# Designing a minibinder against MraZ

The target is the bacterial transcriptional regulator MraZ.

Target sequence: MGRRGNQRVFSGRYDHAIDEKGRVSIPVRFREELQREGLDRLYITNAFHDRNRCLELYPPAEWSNLIDKIRQKARFDPKLEMFELFYIGGAHEVQVDRQGRILVPPRLREFAKLGREVTFSARSDHFQLWDKEQLEQVLKAAEAKMLEDPEFFQKLGL

Starting binder sequence: MKEEIKQMYLDMLRDLAKDAAEDGRPAESVAKDLFLFLKMEISEAGLSPEEVEEVRREMVEKFKEMLREVGLDVEKIMEAFKKLVEKDEEKNQ

Folding the sequences together gives this model.
């Protein structure tokens, strides 16, 4: 049983600009979820989604939950070791400033190939940060795939 | 628009002006940041098109004051900004 009653749920996609120094505002709707518990920091790391590069951002509690799940797995699995090196080792703690902005570390901006226009995309208990044009291509491809398979959603059991 | 959100925007613009002066940024770079701020941030506020335009005008006038306070070339930055707006309008036709 995971945490109940305190689970954070993010939803939606929001386009923002990242400035010359690498600062970007967290969407107002996401900040409302964070501010209910006075949270002023996030964990940010590199990620792949369907062979595309993005960043993922976690509130501290959700980050801790992920770490706990990893500790429950076999320690000598080579794939788990690669995941830990890449995902956990690539993570940074970032402060959310008084204006609701974070500074995206340069290495992570490079990894995700972020231009000046970016998109935050919710994933329920965490969220992603994408180059806006890249995400548009990913979404178009996903839509095309769903149109090709009329049973796509039935196969998910939703 | 909530006064706290408006103050947040003003604080972000003040930071932009201060950073630009400290870093010696070219006018085109400063103008790009202003342009993207107005295009992306203010549109999220849930305002009507008329309200968005009014807020954008107010933010531009406030930013000009901030640039003067830090000694940057307001006219050069605003010329570069205007070109970005014109280019964006052509792209969206």

All structures and outcomes here are model predictions, and none has been tested experimentally.

## The two contact helices

The first variant makes D33→E and L36→Q in the binder's second helix. D33 lies against target D19, hydrogen-bonds to the backbone of target E20 despite their like charges, and forms a salt bridge with target R116. L36 rests on target R116 and E117. Predicted binding underperforms that of the starting design, which remains the working design. No reliable placement on the target emerges, so the contacts cannot explain the loss.

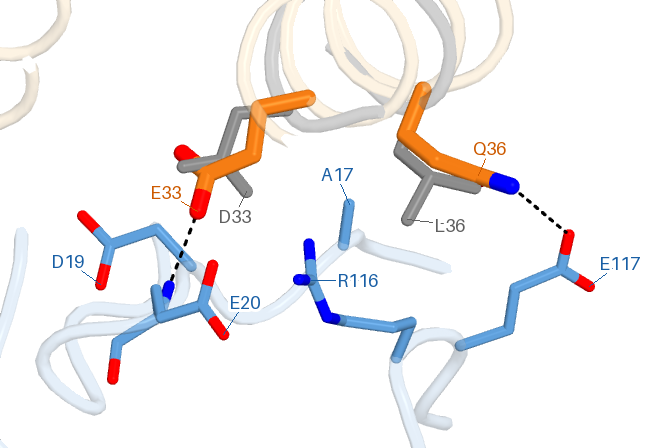
D33→E and L36→Q near target D19, E20, R116 and E117, with old side chains gray, new ones orange and target residues blue. Here and below, any dashes link polar atoms that lie close in one sampled model; the description keeps to bonds found in a majority of the models.

Next come M1→N, M12→L and E41→F. Binder M1 has no lasting contact, M12 in the first helix touches target Q99 and R101, and E41 in the second hydrogen-bonds to target H16. This variant is predicted to engage the target far less strongly and is dropped. Its placement is also uncertain. Phenylalanine cannot supply the hydrogen bond of E41, but any of the edits could be responsible.

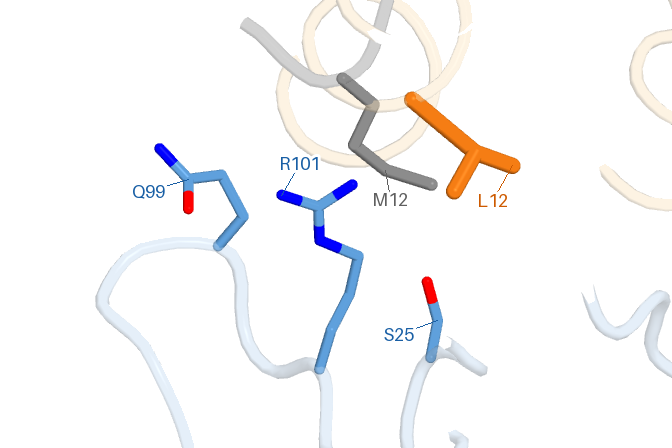
M12→L with target S25, Q99 and R101.

K32→E reverses the charge of a second-helix residue that only grazes target R116. The variant is expected to bind about equally, and K32 stays. The glutamate forms a salt bridge with R116, but an exposed ion pair may gain little over interacting with water.

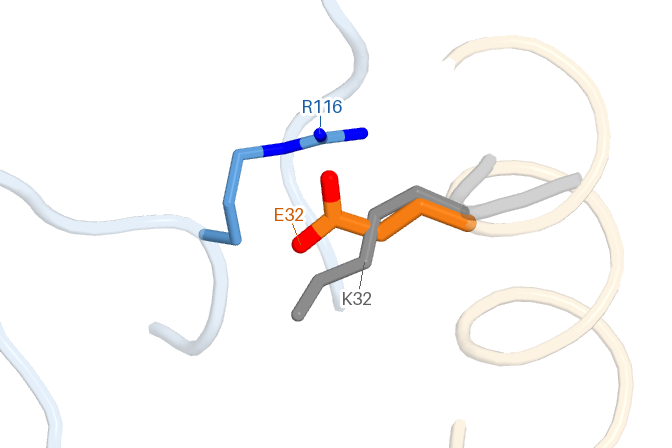
K32→E with target R116.

## The first helix and the connecting loop

M8→E changes a first-helix residue lying against target Q99, while R25→Y changes a loop residue resting on target E20. Predicted binding outperforms that of the working design, and both edits are carried forward. E8 forms a salt bridge with target R31, Y25 keeps the contact with E20, and binder L16 now reaches target D19. An acid plausibly suits this arginine-rich patch, although neither edit is tested alone.

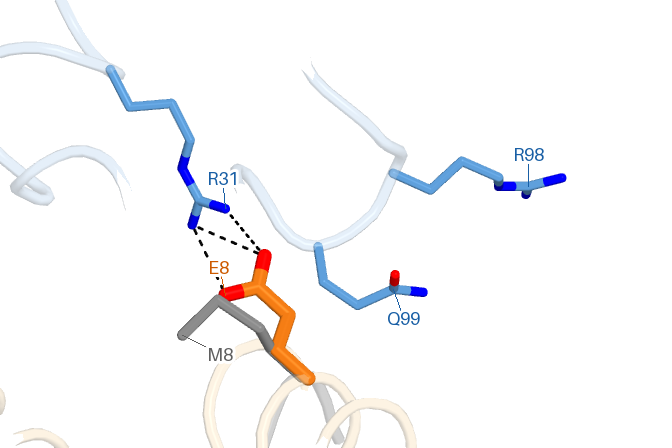
M8→E with target R31, R98 and Q99.

Y25→N removes the ring that touches target E20, and K32→H replaces the lysine at the edge of target R116. The variant is predicted to engage the target less strongly and is set aside. H32 remains peripheral, while N25 makes no lasting contact. Binder S29 gains a hydrogen bond to E20, but binder D33 loses its hold on target D19 and the E20 backbone. The tyrosine may help seat this target loop.

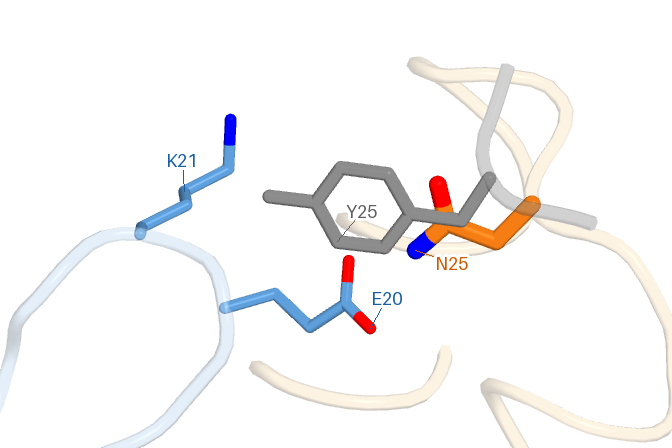
Y25→N with target E20 and K21.

D11→N and D15→V remove two acids from the binder's first helix. D11 touches target Q99, and D15 forms a salt bridge with target R101. The variant is expected to bind far worse, so both aspartates stay. N11 still meets Q99, but V15 only brushes R101. The lost salt bridge is the likeliest cause, perhaps compounded by less negative charge facing a basic surface.

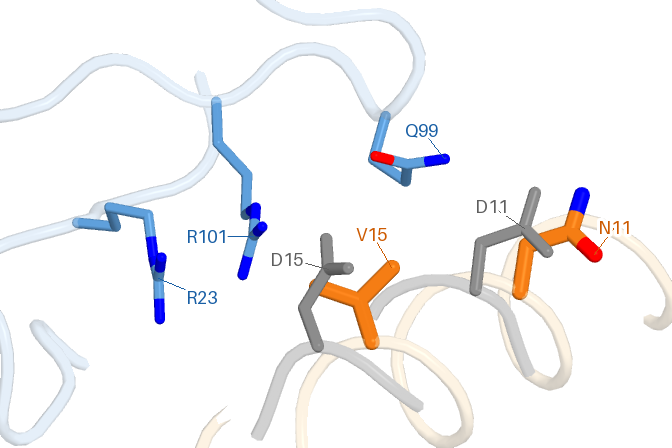
Binder D15→V and D11→N with target R23, Q99 and R101.

## The second helix

Y25→N returns, now with D33→H. Binder Y25 rests on target E20, and D33 contacts target D19, the E20 backbone and R116. Predicted binding falls far below that of the working design, which is retained. N25 scarcely reaches E20, and H33 keeps the D19 contact without the hydrogen bond or salt bridge. The drop exceeds that of the earlier N25 variant, suggesting that the aspartate matters, though the two also differ at position 32.

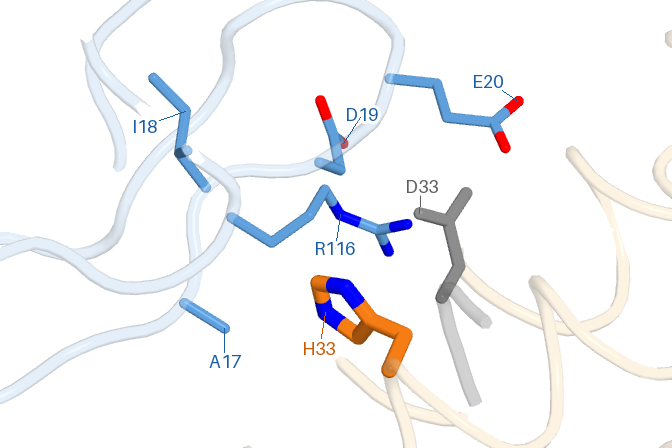
D33→H with target A17, D19, E20 and R116.

M40→Y, E41→D and E44→N alter the binder's second helix together. M40 covers target D15, H16, A17 and E117. E41 hydrogen-bonds to target H16 and S25, and E44 to H16. This variant is predicted to engage the target more strongly and becomes the working design. Y40 keeps most of the methionine's contacts and adds a hydrogen bond to E117, D41 retains the bond to S25, and N44 bonds to the backbone of target D15. A ring with a polar tip and shorter polar neighbors may fit this strand better, but the credit belongs to the set.

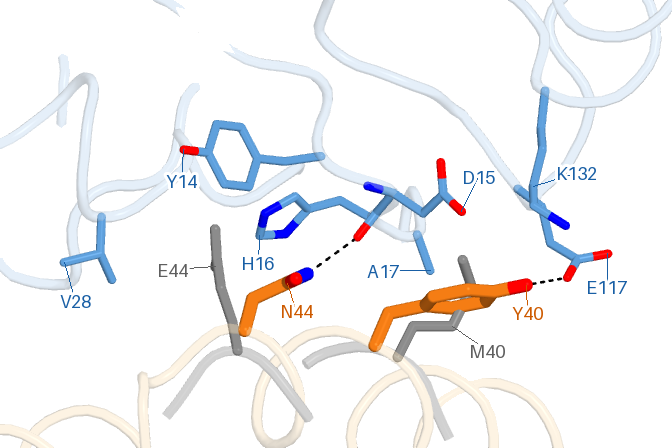
M40→Y and E44→N with target Y14, D15, H16, A17 and E117.

The next variant combines E8→N, D11→S and L36→I. Binder E8 pairs with target R31, D11 touches target Q99, and L36 lies over target A17, R116 and E117. It is expected to bind far worse and is discarded. I36 keeps the same partners and S11 adds a hydrogen bond to Q99, but N8 loses the salt bridge. Removing two acids beside the target's arginines probably outweighs the added bond.

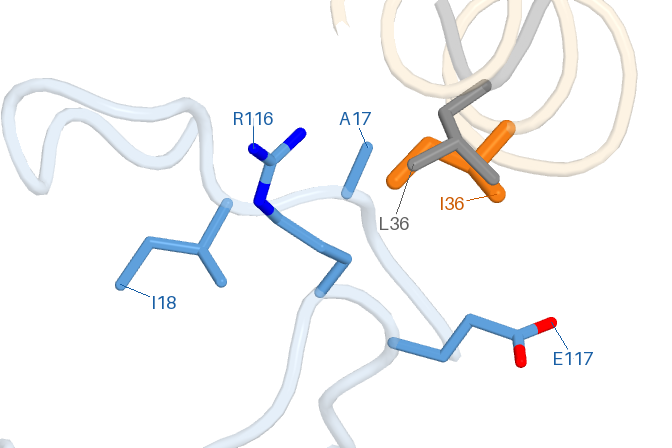
L36→I with target A17, R116 and E117.

## Behind and along the binding face

Y9→F removes the hydroxyl from a first-helix residue with no lasting target contact. Predicted binding outperforms that of the working design, and F9 is kept. It makes no lasting contact either. Elsewhere, binder L16 regains contact with target D19 and Y40 with target A17, while binder D23 loses its salt bridge to target K21. These shifts do not clearly explain the gain, which might come from better packing within the binder.

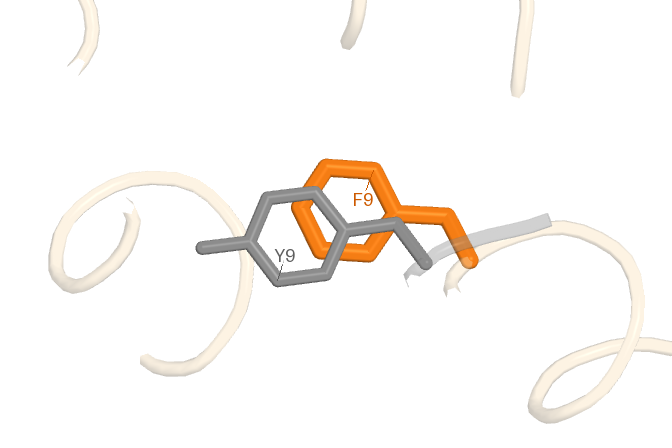
Y9→F, with no target residue close enough to be drawn.

L67→A in the third helix, with F81→L and L84→A in the fourth, shrinks binder side chains that do not engage MraZ. The variant is predicted to engage the target about as strongly as the working design, which stands. The replacements also stay clear of the target. Contacts of binder L16 and D23 switch back, suggesting that neither is decisive.

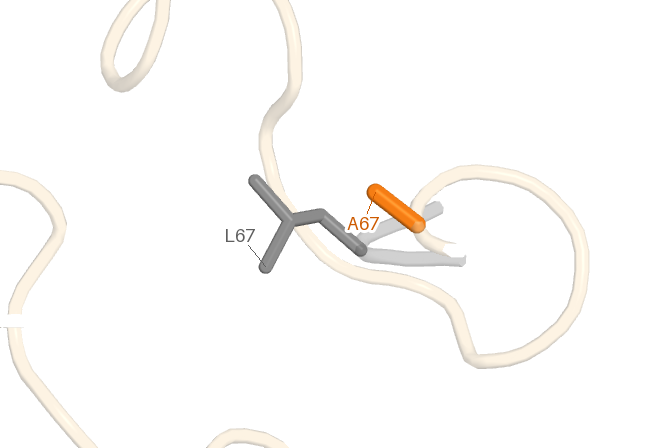
L67→A, with no target residue near enough to show.

D15→E, Y25→W and D41→N change binder residues that respectively pair with target R101, touch target E20 and hydrogen-bond to target S25. The variant is expected to bind far worse and is not kept. Yet E15 pairs with both R23 and R101 of the target, W25 touches E20 and K21, and N41 still bonds to S25. The longer acid also approaches target D97, so repulsion may contribute, but the contacts leave the size of the loss unexplained.

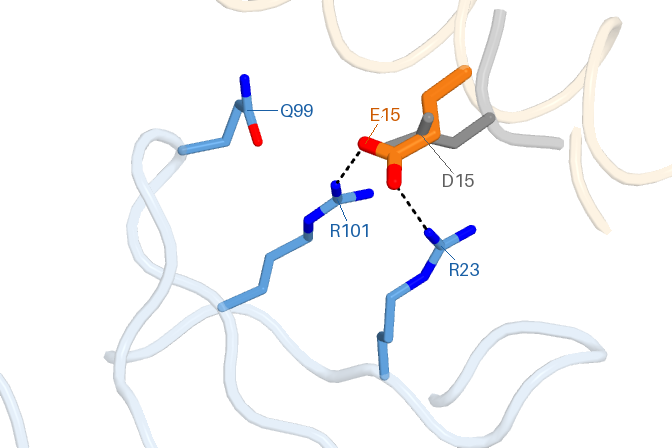
Binder D15→E with target R23, Q99 and R101.

I42→V in the second helix and L84→A in the fourth trim residues without lasting target contacts. Predicted binding parallels that of the working design, and neither edit is adopted. The smaller side chains remain off the interface, which probably explains the tolerance.

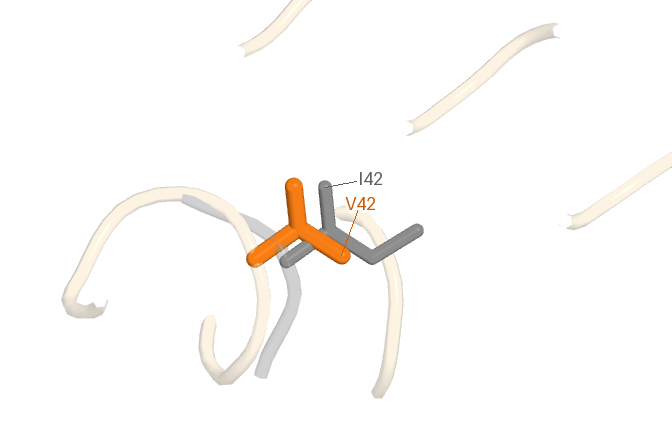
I42→V, with no target residue in drawing range.

## The charged patches and the supporting helices

E8→D, D15→Y and Y25→L alter the binder's partners for target R31, R101 and E20, respectively. This variant is predicted to engage the target far less strongly and is dropped. D8 pairs with target R98 instead of R31, while Y15 and L25 make only glancing contacts. Binder D19 loses its salt bridge to target K21, and binder D33 its bond to the E20 backbone. New salt bridges from binder D11 and D23 apparently cannot compensate.

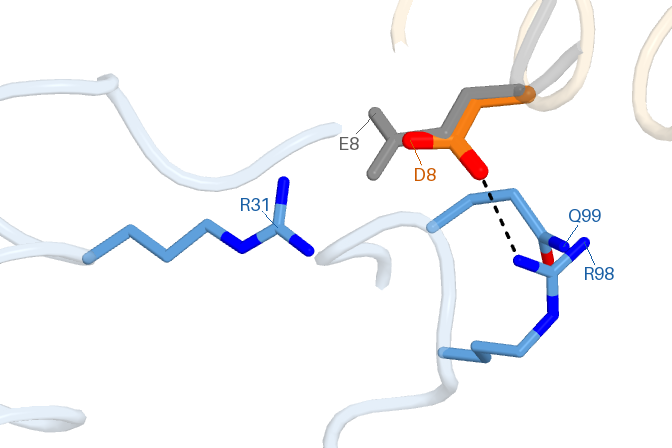
E8→D with target R31, R98 and Q99.

F81→L is now tried alone, at a fourth-helix position that does not engage the target. The variant is expected to bind about equally, and F81 stays. The leucine makes no lasting contact either, so this ring seems dispensable for predicted binding.

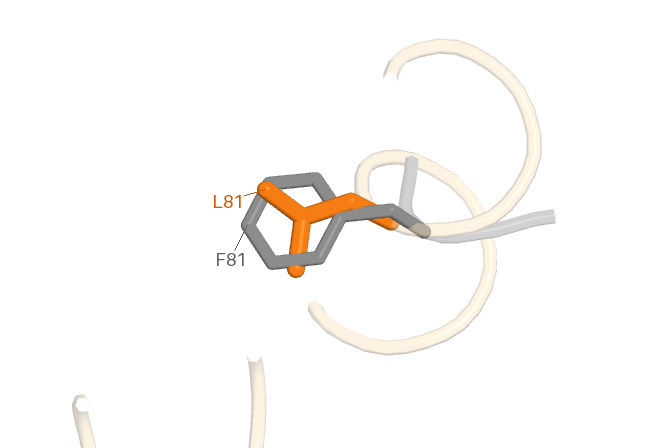
F81→L, with no target residue close enough to appear.

V52→I and E53→K change third-helix residues that have no lasting contact with MraZ. Predicted binding parallels that of the working design, which is unchanged. Neither replacement engages the target, suggesting that even a charge reversal matters little here.

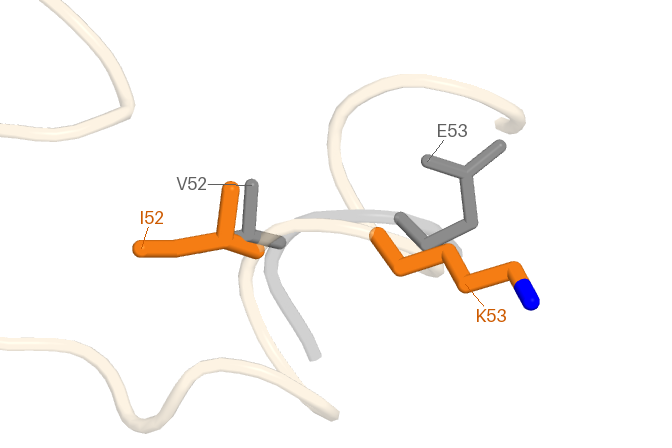
V52→I and E53→K, with no target residue near enough to draw.

## The face opposite target H16 and E117

D33→Y, Y40→R and N44→E all lie in the binder's second helix. D33 links target E20 and R116. Y40 covers target D15 through A17 and hydrogen-bonds to target E117 and K132, while N44 bonds to the backbone of target D15. The variant is predicted to engage the target far less strongly and is discarded. With no dependable bound arrangement, the cause is uncertain, though losing both the aspartate and the tyrosine is a plausible one.

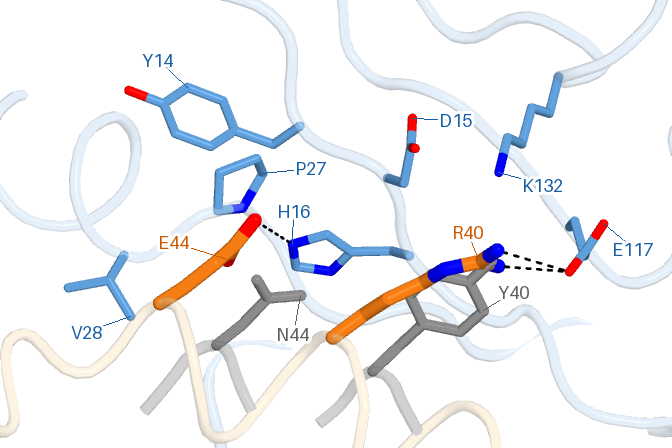
Y40→R and N44→E with target D15, H16, E117 and K132.

E8→H, L36→W and K39→H replace the binder's salt-bridge partner for target R31, a leucine against target A17 and R116, and its salt-bridge partner for target E117. The variant is expected to bind worse, so the working design stands. H8 hydrogen-bonds to target Q99, W36 keeps the leucine's partners and adds E117, and H39 makes no lasting contact. Histidine is mostly neutral, and the lost ion pairs probably cost more than the new contacts return.

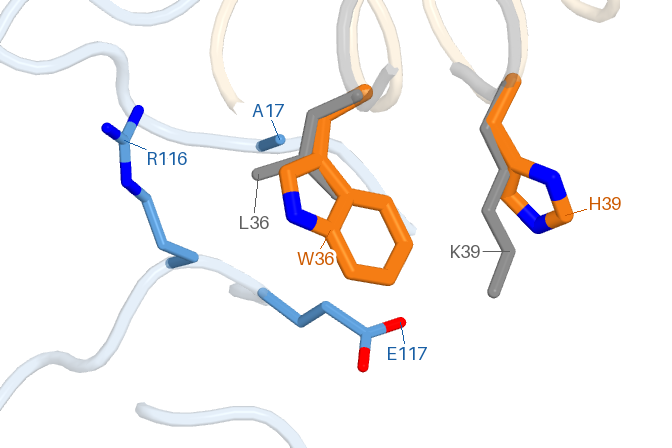
L36→W and K39→H with target A17, R116 and E117.

## What MraZ wants from a binder

The best design carries M8→E, Y9→F, R25→Y, M40→Y, E41→D and E44→N. It is predicted to bind far better than the starting design, with a confidently modelled interface.

Final binder sequence: MKEEIKQEFLDMLRDLAKDAAEDGYPAESVAKDLFLFLKYDISNAGLSPEEVEEVRREMVEKFKEMLREVGLDVEKIMEAFKKLVEKDEEKNQ

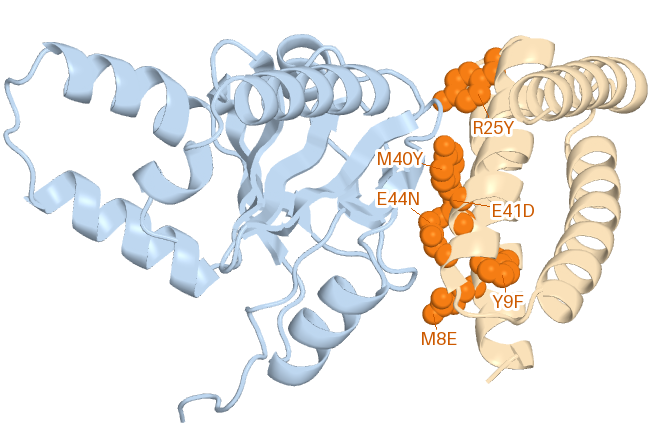
The final complex, with the target pale blue, the binder pale orange and side chains that differ from the start as orange spheres.

Along the binder's first helix, the predictions favor acids facing the target's basic residues: E8 for R31, D15 for R101, and D19 for K21 and R23. Binder D11 and M12 lie against target Q99. Behind this face, phenylalanine is preferred at position 9, the only gain traced to a single edit. In the binder's loop, tyrosine at 25 suits target E20.

Along the second helix, the predictions favor D33 for target R116 and the E20 backbone, L36 over target A17, and K39 opposite target E117. They also favor Y40, whose ring covers the target strand while its hydroxyl bonds to E117 and K132, and short polar residues at 41 and 44 for target S25 and the backbone of target D15.

The main thing to avoid is disturbing binder E8, D15 or D33. Every variant replacing one of them is predicted to bind worse, even when the charge is kept, although each also carries other edits. Extra salt bridges or larger rings do not guarantee a predicted gain, and the edits tried in the third and fourth helices make little difference.